Our target is the BFN domain-containing protein from Loigolactobacillus, possibly only one domain of it, with this sequence: MKQIAGTIMLFDDNGEPNFLVTEKADRYHLLLTTQEAHKTPLASILGMLKWQLGVDVTMLRLSELSNVIIRGNDVSLFVFKWGTLTPQQLADNIEKLRQAGYTFERPKKLRGLLAEIDMSGVPHFD
The binder we begin with is a minibinder of 64 residues: SLPLKSYYYNEEDKGKKYRVKIELPDVFLLLISGAPGTLYDANGKELAKFKYDLYSSDYFKLIQ

The predicted pose of the binder on its target:
């Protein structure tokens, strides 16, 4: 069963990217789910965003897709970005995520999480 | 008129590992059905070309 990770990239007022994460036991984690039978990895992670976290997925775009190793596991990592949202739409989505235990954090706060991600699993097709 | 970007993700089917390439414009994800896709084995050999379906991994039927 393949594990799938996800996050949303959101730029703050200083132009720095913040990433959607959850905190458990003083550690940050990405969105994490498993690929369902007969569904693409993308459908699986979008389903988590929509049904478990209440996010309106119709305004999402794909920013990056990486194949990484996290603690020995092969993981497809999806980085989403917002399309054009009104300030109210953005605030509503952020509040739904906060109520589900997810916040946007700067990479500086995420060093422990980022150190666990091994990017050497990226495909080498040319 | 939007440029296409290539994305790769790993897949597994019946215990064998594969890689999928999809070529997407920068549009909302719900609008990308029909985008070009290519299925590769673990060694990078092209096995099939297909049209991407956001919600279905039916592309493994192409190599049965």
């Amino acid at each position: 069963m393949k594990q799938i990770a996800g996050t949303i990239m959101l730029f703050d007022d200083n132009g720095e990217p913040n990433f959607l994460v959850t905190e458990k036991a003083d550690r940050y984690h990405l969105l994490l789910t498993t690929q369902e039978a007969h569904k693409t990895p993308l459908a699986s992670i979008l389903g988590m965003l929509k049904w478990q976290l209440g996010v309106d997925v119709t305004m999402l775009r794909l920013s990056e897709l990486s194949n990484v190793i996290i603690r020995g596991n092969d993981v497809s990592l999806f980085v989403f970005k917002w399309g054009t949202l009104t300030p109210q739409q953005l605030a509503d989505n952020i509040e739904k995520l906060r109520q589900a235990g997810y916040t946007f954090e700067r990479p500086k706060k995420l060093r422990g999480l980022l150190a666990e991600i091994d990017m050497s699993g990226v495909p080498h097709f040319d | 008129s939007l440029p296409l970007k290539s994305y790769y993700y790993n897949e597994e089917d019946k215990g064998k590992k594969y890689r999928v390439k999809i070529e997407l414009p920068d549009v909302f994800l719900l609008l990308i059905s029909g985008a070009p896709g290519t299925l590769y084995d673990a060694n990078g050999k092209e096995l099939a070309k297909f049209k991407y379906d956001l919600y279905s991994s039916d592309y493994f039927k192409l190599i049965q």
Nothing here has been tested at the bench; the structures, like every effect on binding, are a model's predictions.

The first variant carries E11D on the binder's first strand, plus L30E and D53Q in loops. The model gives no trustworthy pose for the starting binder, so we can't say what the old Glu11, Leu30 and Asp53 touch. Per the model, binding after E11D/L30E/D53Q, relative to the starting sequence, moves upward. Now there is a pose to read. The binder's Asp11 hydrogen-bonds to the target's Gln35, Glu30 forms a salt bridge with the target's Lys50 and packs against Thr58, and Gln53 holds nothing steadily. A likely contributor is charge: Glu30 can pair with a lysine where leucine could not. All three mutations go into the parent sequence.

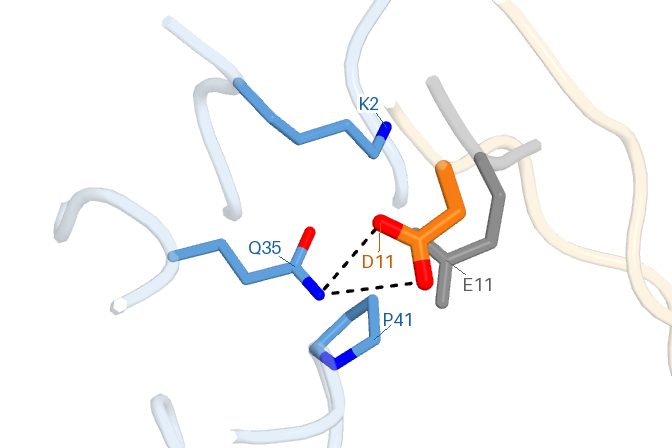
Close-up of E11D, with the old side chain in gray, the new one in orange and the target's Lys2, Gln35 and Pro41 in blue. In every panel, a dashed line is a polar contact in that particular model; a bond that most other predictions lack is treated as absent in the text.

Next come Y8H and F28P. In the parent sequence, Tyr8 on the first strand uses its backbone to hydrogen-bond to the target's Asn67, while Phe28, in a loop, packs against Met59, Arg61 and Gly83. Y8H/F28P: a much worse binder, by prediction. The variant has no pose we can rely on, so the contacts don't say which mutation hurts. Neither is kept.

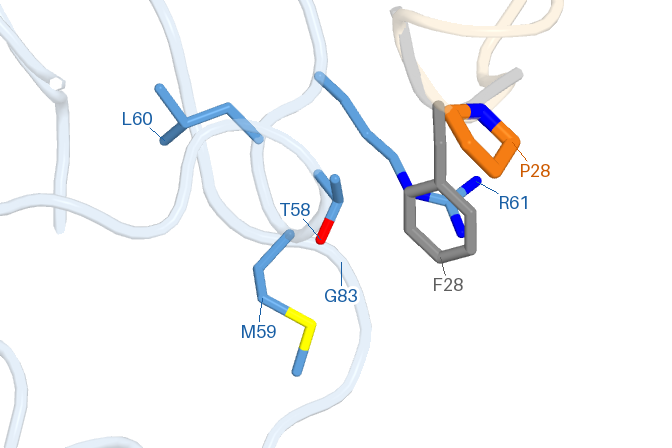
Close-up of F28P, beside the target's Thr58, Met59, Leu60, Arg61 and Gly83.

Now Y9L, F28S and L54F. Tyr9 packs on the target's Pro41 and Leu65; Phe28 is where we left it; Leu54, in a loop, packs on Leu42 and Leu46, and its backbone hydrogen-bonds to Thr40. According to the prediction, Y9L/F28S/L54F makes the binder much worse at holding the target. Again the new contacts can't be read. One possible reason is size, since phenylalanine may be too bulky where Leu54 sat, but three mutations share the blame. The parent sequence stands.

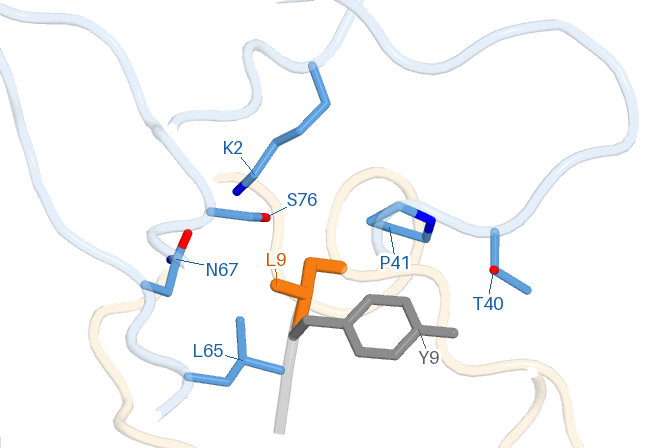
Close-up of Y9L, with the target's Lys2, Thr40, Pro41, Leu65, Asn67 and Ser76.

The next variant has four mutations: Y9F, V27T, F28Y and Y55I. Tyr9 and Phe28 have the contacts just described, Val27 only grazes the target's Leu60 and Arg61, and Tyr55 packs on Ala43. Per the model, binding after Y9F/V27T/F28Y/Y55I, relative to the parent sequence, moves sharply downward. No dependable pose comes with it. Phe9 keeps the ring and loses only the hydroxyl, so if this position contributes to the drop, that hydroxyl may matter. All four are dropped.

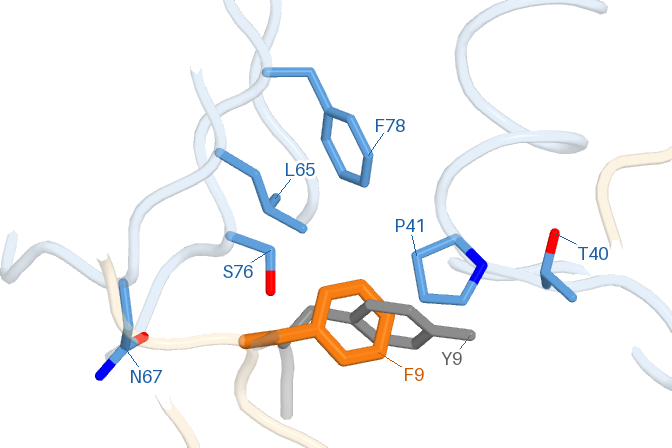
Close-up of Y9F, with the target's Thr40, Pro41, Leu65, Asn67, Ser76 and Phe78.

Y8H returns, this time with S33D. Tyr8 still offers its backbone to the target's Asn67, and Ser33, in a loop, has no lasting contact. Y8H/S33D: a far worse binder, as predicted. The pose is too uncertain to interpret, and the old contacts don't explain so large a fall. The parent sequence is unchanged.

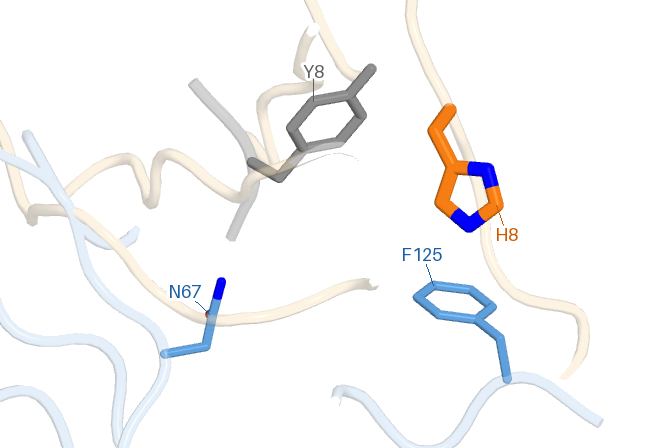
Close-up of Y8H, the variant laid onto the earlier design's pose, with the target's Asn67 and Phe125.

Here are Y8H and F28P once more, now joined by D13Y. Asp13, on the first strand, touches nothing steadily. According to the prediction, Y8H/D13Y/F28P makes the binder better at holding the target. His8 keeps the backbone hydrogen bond to Asn67 and packs on the target's Phe125. Pro28 still packs on Met59 and Arg61, without Gly83. Elsewhere, the binder's Lys17 gains a salt bridge with the target's Asp74. The same pair without D13Y falls badly, so Tyr13 makes the difference here, yet it has no steady contact of its own and the contacts don't show how. All three mutations join the parent sequence.

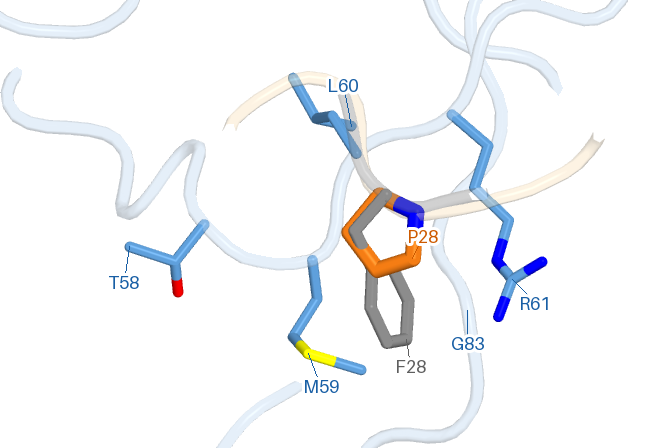
Close-up of F28P, with the target's Thr58, Met59, Leu60, Arg61 and Gly83.

From this new parent sequence we try Y7H, N10R and P28R. Tyr7's side chain hydrogen-bonds to the backbone of the target's Leu62 and packs on Leu62, Glu64 and Leu65. Asn10 makes a backbone hydrogen bond to Asn67, and Pro28 packs on Met59 and Arg61. Per the model, binding after Y7H/N10R/P28R, relative to the parent sequence, moves a long way down. There is no reliable pose to inspect. Arg28 would bring positive charge towards the target's Arg61, and like charges repel, which may be part of it. None is carried forward.

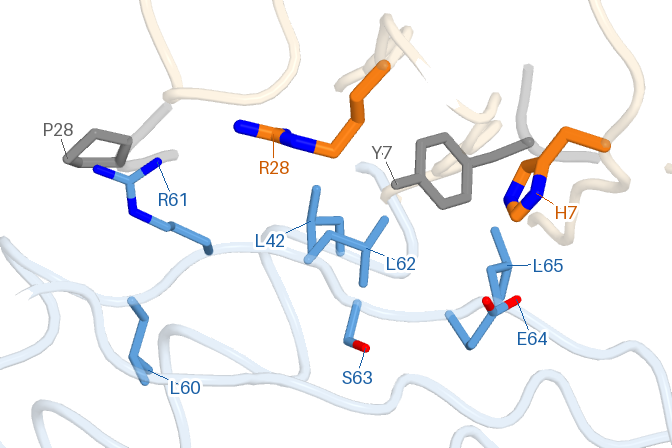
Close-up of Y7H and P28R, the variant laid onto the earlier design's pose, with the target's Leu42, Leu60, Arg61, Leu62, Ser63, Glu64 and Leu65.

Then D11V, P28M and A42V. Asp11 hydrogen-bonds to the target's Gln35, Pro28 packs as before, and Ala42, in a loop, has no steady partner. D11V/P28M/A42V: a much worse binder, the model predicts. The modelled contacts are not trustworthy, but valine's side chain cannot hydrogen-bond to Gln35, a plausible part of the loss. The parent sequence stays.

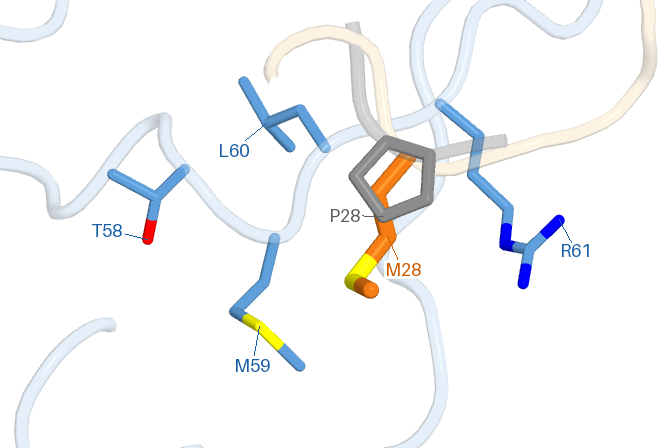
Close-up of P28M, with the target's Thr58, Met59, Leu60 and Arg61.

D11V comes back, paired with D26Y. Asp26, in a loop, forms a salt bridge with the target's Arg61 and Lys81, and its backbone hydrogen-bonds to Arg61. According to the prediction, D11V/D26Y makes the binder far worse at holding the target. This time we can see the contacts: Val11 packs on Gln35 and Pro41, and Tyr26 packs on Arg61. The likely cost is charge, because tyrosine can't replace aspartate's salt bridge to two basic residues. Both mutations are left behind.

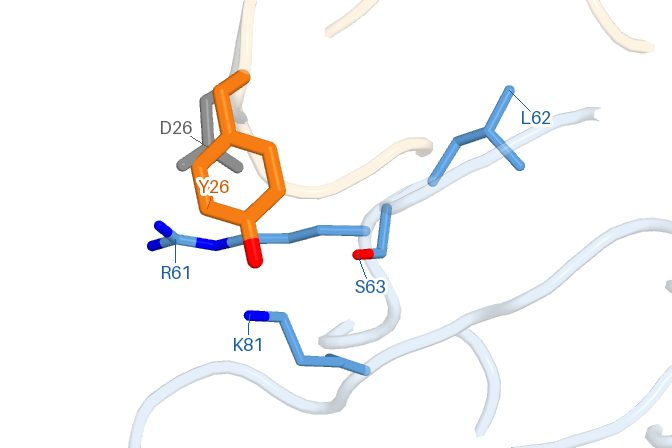
Close-up of D26Y, with the target's Arg61, Leu62, Ser63 and Lys81.

Next, Y9N, Q53N and Y55I. Tyr9 packs on the target's Pro41 and Leu65, Gln53 just brushes Thr40, and Tyr55 packs on Ala43. Per the model, binding after Y9N/Q53N/Y55I, relative to the parent sequence, moves steeply downward. The new pose is not dependable. Asparagine is small and polar, so it probably covers Pro41 and Leu65 poorly, though Ile55 could be at fault too. We return to the parent sequence.

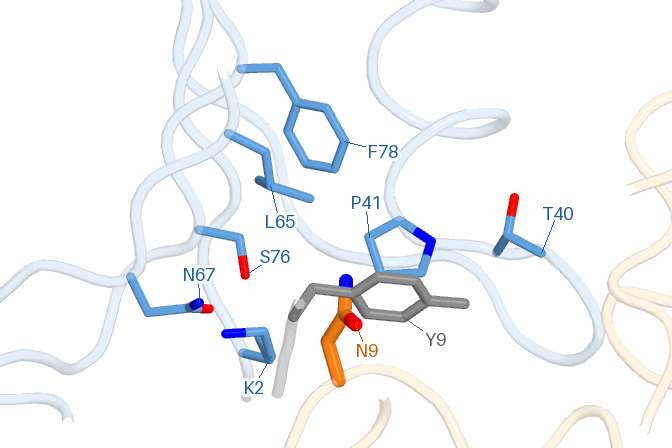
Close-up of Y9N, the variant laid onto the earlier design's pose, with the target's Lys2, Thr40, Pro41, Leu65, Asn67, Ser76 and Phe78.

Now Y7V, G44R and S56L. Tyr7 has its hydrogen bond to Leu62's backbone and its packing; Gly44 has no steady contact; Ser56 lightly touches the target's His38 and Thr40. Y7V/G44R/S56L: a far worse binder, by prediction. With no clear pose, we reason from the old contacts: valine has neither the ring nor the hydroxyl of Tyr7, which may explain some of the loss. Nothing is kept.

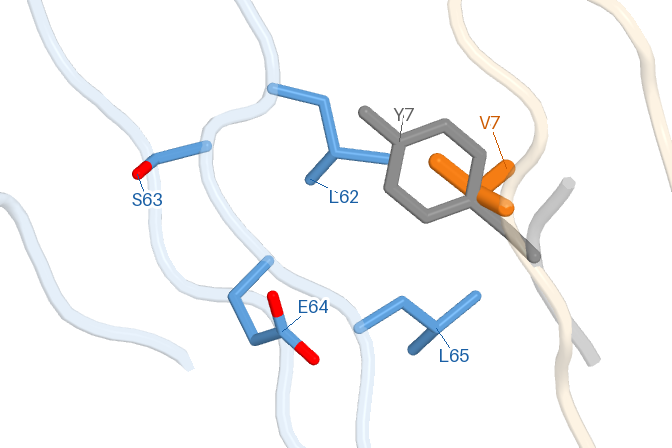
Close-up of Y7V, with the target's Leu62, Ser63, Glu64 and Leu65.

The next trio is L24D, G44D and Y52R. Leu24, on the second strand, lightly touches the target's Leu62, Gly44 is free of steady contacts, and Tyr52, on the fourth strand, packs on Thr40 and Leu42. According to the prediction, L24D/G44D/Y52R makes the binder much worse at holding the target. The model can't place this variant with confidence. Asp24 would set a charge beside greasy Leu62, a likely mismatch, but not an isolated one. The parent sequence holds.

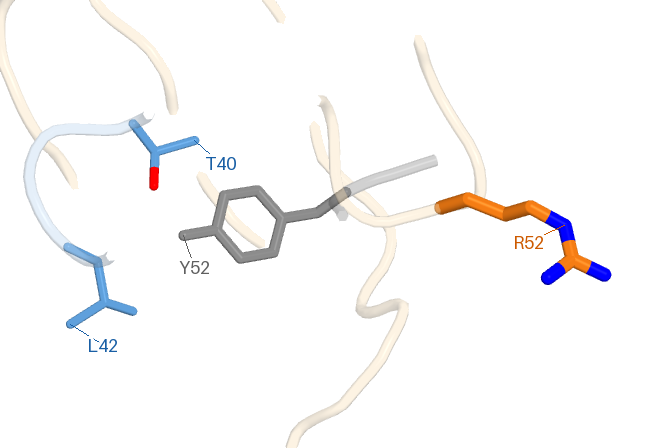
Close-up of Y52R, the variant laid onto the earlier design's pose, with the target's Thr40 and Leu42.

Now L24F, D26Q and L54A. We have met all three old residues: Leu24 near Leu62, Asp26 bridging to Arg61 and Lys81, Leu54 packed on Leu42 and Leu46. Per the model, binding after L24F/D26Q/L54A, relative to the parent sequence, moves downward, a plain loss. Phe24 actually gains packing, on the target's Leu42 and Leu62. Gln26 keeps the backbone hydrogen bond to Arg61 but has no salt bridge, and Ala54 only skims Leu42, Ala43 and Leu46. Nearby, Tyr55 shifts from Ala43 to Leu46. The missing charge at 26 is a reasonable suspect, alongside the smaller side chain at 54. None of the three is retained.

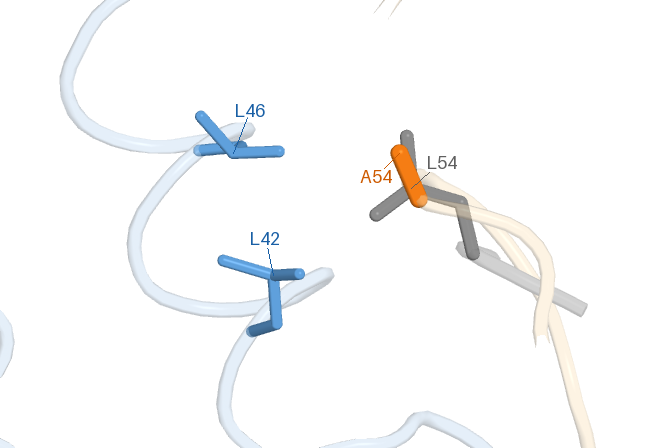
Close-up of L54A, with the target's Leu42 and Leu46.

Four mutations follow: S6P, L29F, S33D and Y52T. Ser6 and Ser33 touch nothing steadily. Leu29, in a loop, packs on the target's Leu42, Leu46, Leu60, Arg61 and Phe80 and shares a backbone hydrogen bond with Leu60. Tyr52 packs on Thr40 and Leu42. S6P/L29F/S33D/Y52T: a better binder, the model predicts. Phe29 keeps every contact and adds Leu62, perhaps because its side chain is larger. Pro6, Asp33 and Thr52 have no steady contact, while Tyr59 takes up packing on Thr40 as Ser57 gives it up. No single mutation can claim the gain. All four enter the parent sequence.

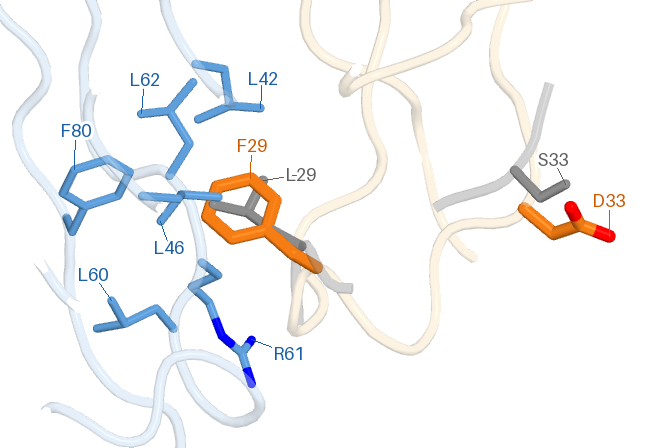
Close-up of L29F and S33D, with the target's Leu42, Leu46, Leu60, Arg61, Leu62 and Phe80.

F29L and Q53D put back the residues we started with at both positions. Phe29 has the contacts just listed, and Gln53 brushes Thr40. According to the prediction, F29L/Q53D makes the binder better at holding the target. Leu29 keeps its packing on Leu46, Arg61 and Phe80 and its backbone hydrogen bond with Leu60, but loses Leu42 and Leu62; Asp53 holds nothing steadily. Fewer contacts with a better prediction: the contacts don't explain it. Both mutations are carried forward.

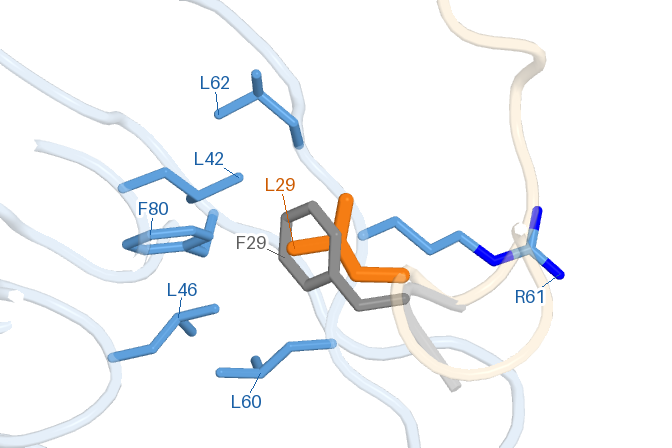
Close-up of F29L, with the target's Leu42, Leu46, Leu60, Arg61, Leu62 and Phe80.

Next, K5G, R19L and Y55S. Lys5, on the first strand, forms a salt bridge with the target's Glu64 and hydrogen-bonds through its side chain to Ser63's backbone. Arg19 packs on Phe125. Tyr55 packs on Ala43 and pairs backbone to backbone with Thr40. Per the model, binding after K5G/R19L/Y55S, relative to the parent sequence, moves far down. No pose can be trusted, but glycine has no side chain to reach Glu64, a probable share of the loss. The parent sequence remains.

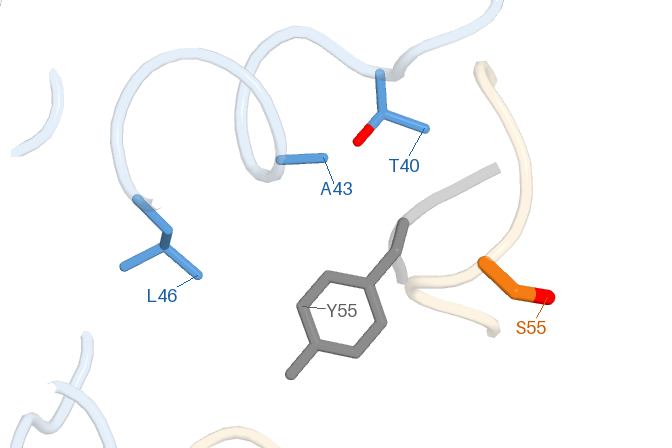
Close-up of Y55S, with the target's Thr40, Ala43 and Leu46.

Then Y7Q, Y55H and Y59Q. Tyr7 and Tyr55 are as described, and Tyr59, on the helix, packs on the target's Thr40. Y7Q/Y55H/Y59Q: a much worse binder, by prediction. The binder now sits differently on the target. Gln7 finds no steady contact, His55 slightly touches Thr40 and Leu42, and Gln59 packs on Pro41 and Phe78. Losing Tyr7's aromatic packing may matter, though the altered pose blurs the comparison. These mutations are discarded.

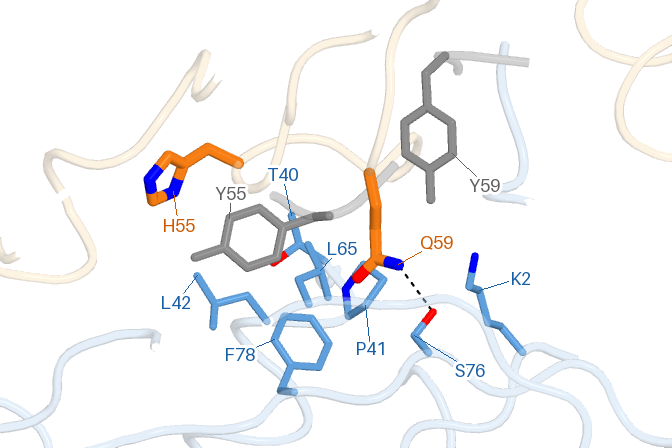
Close-up of Y59Q and Y55H, the old binder laid onto the new pose, with the target's Lys2, Thr40, Pro41, Leu42, Leu65, Ser76 and Phe78.

That leaves the F29L/Q53D variant as the overall best, predicted to bind far better than the start. Relative to that start it carries S6P, Y8H, E11D, D13Y, F28P, L30E, S33D and Y52T: SLPLKPYHYNDEYKGKKYRVKIELPDVPLELIDGAPGTLYDANGKELAKFKTDLYSSDYFKLIQ

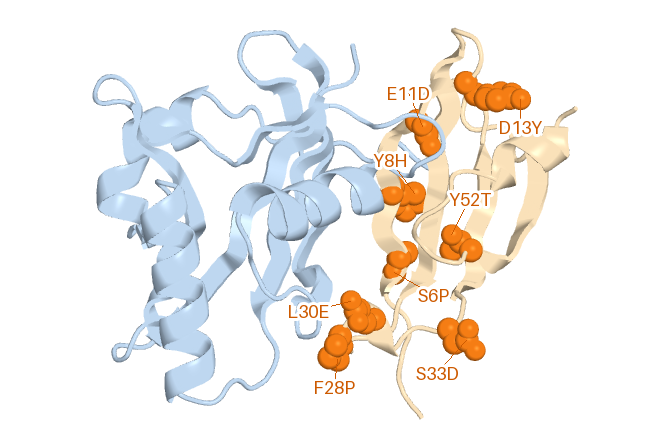
The whole final complex, target in pale blue and binder in pale orange, with the side chains that differ from the start as orange spheres.

So what does this target want from a binder? The predictions favor a first strand with Lys5 facing the target's Glu64, Tyr7 against Leu62, Glu64 and Leu65, and Tyr9 on Pro41 and Leu65. Histidine, valine and glutamine at 7, and leucine, phenylalanine and asparagine at 9, all appear in variants that fall far, though always in company. Asp11 suits Gln35 better than valine seems to.

In the loops, keep a negative charge at 26 for Arg61 and Lys81; both replacements without it lose. Keep leucine at 54, where larger and smaller side chains both sit in losing variants, and tyrosine at 55, where isoleucine, serine and histidine do too. At 28, proline works in the best design, while arginine invites a clash of charges. Position 29 accepts leucine or phenylalanine, so a greasy side chain appears to be the need.

Avoid putting a charge at 24, beside Leu62. And remember that context counts: Y8H/F28P is predicted to fail without D13Y and to succeed with it, though Tyr13 itself has no steady hold on the target.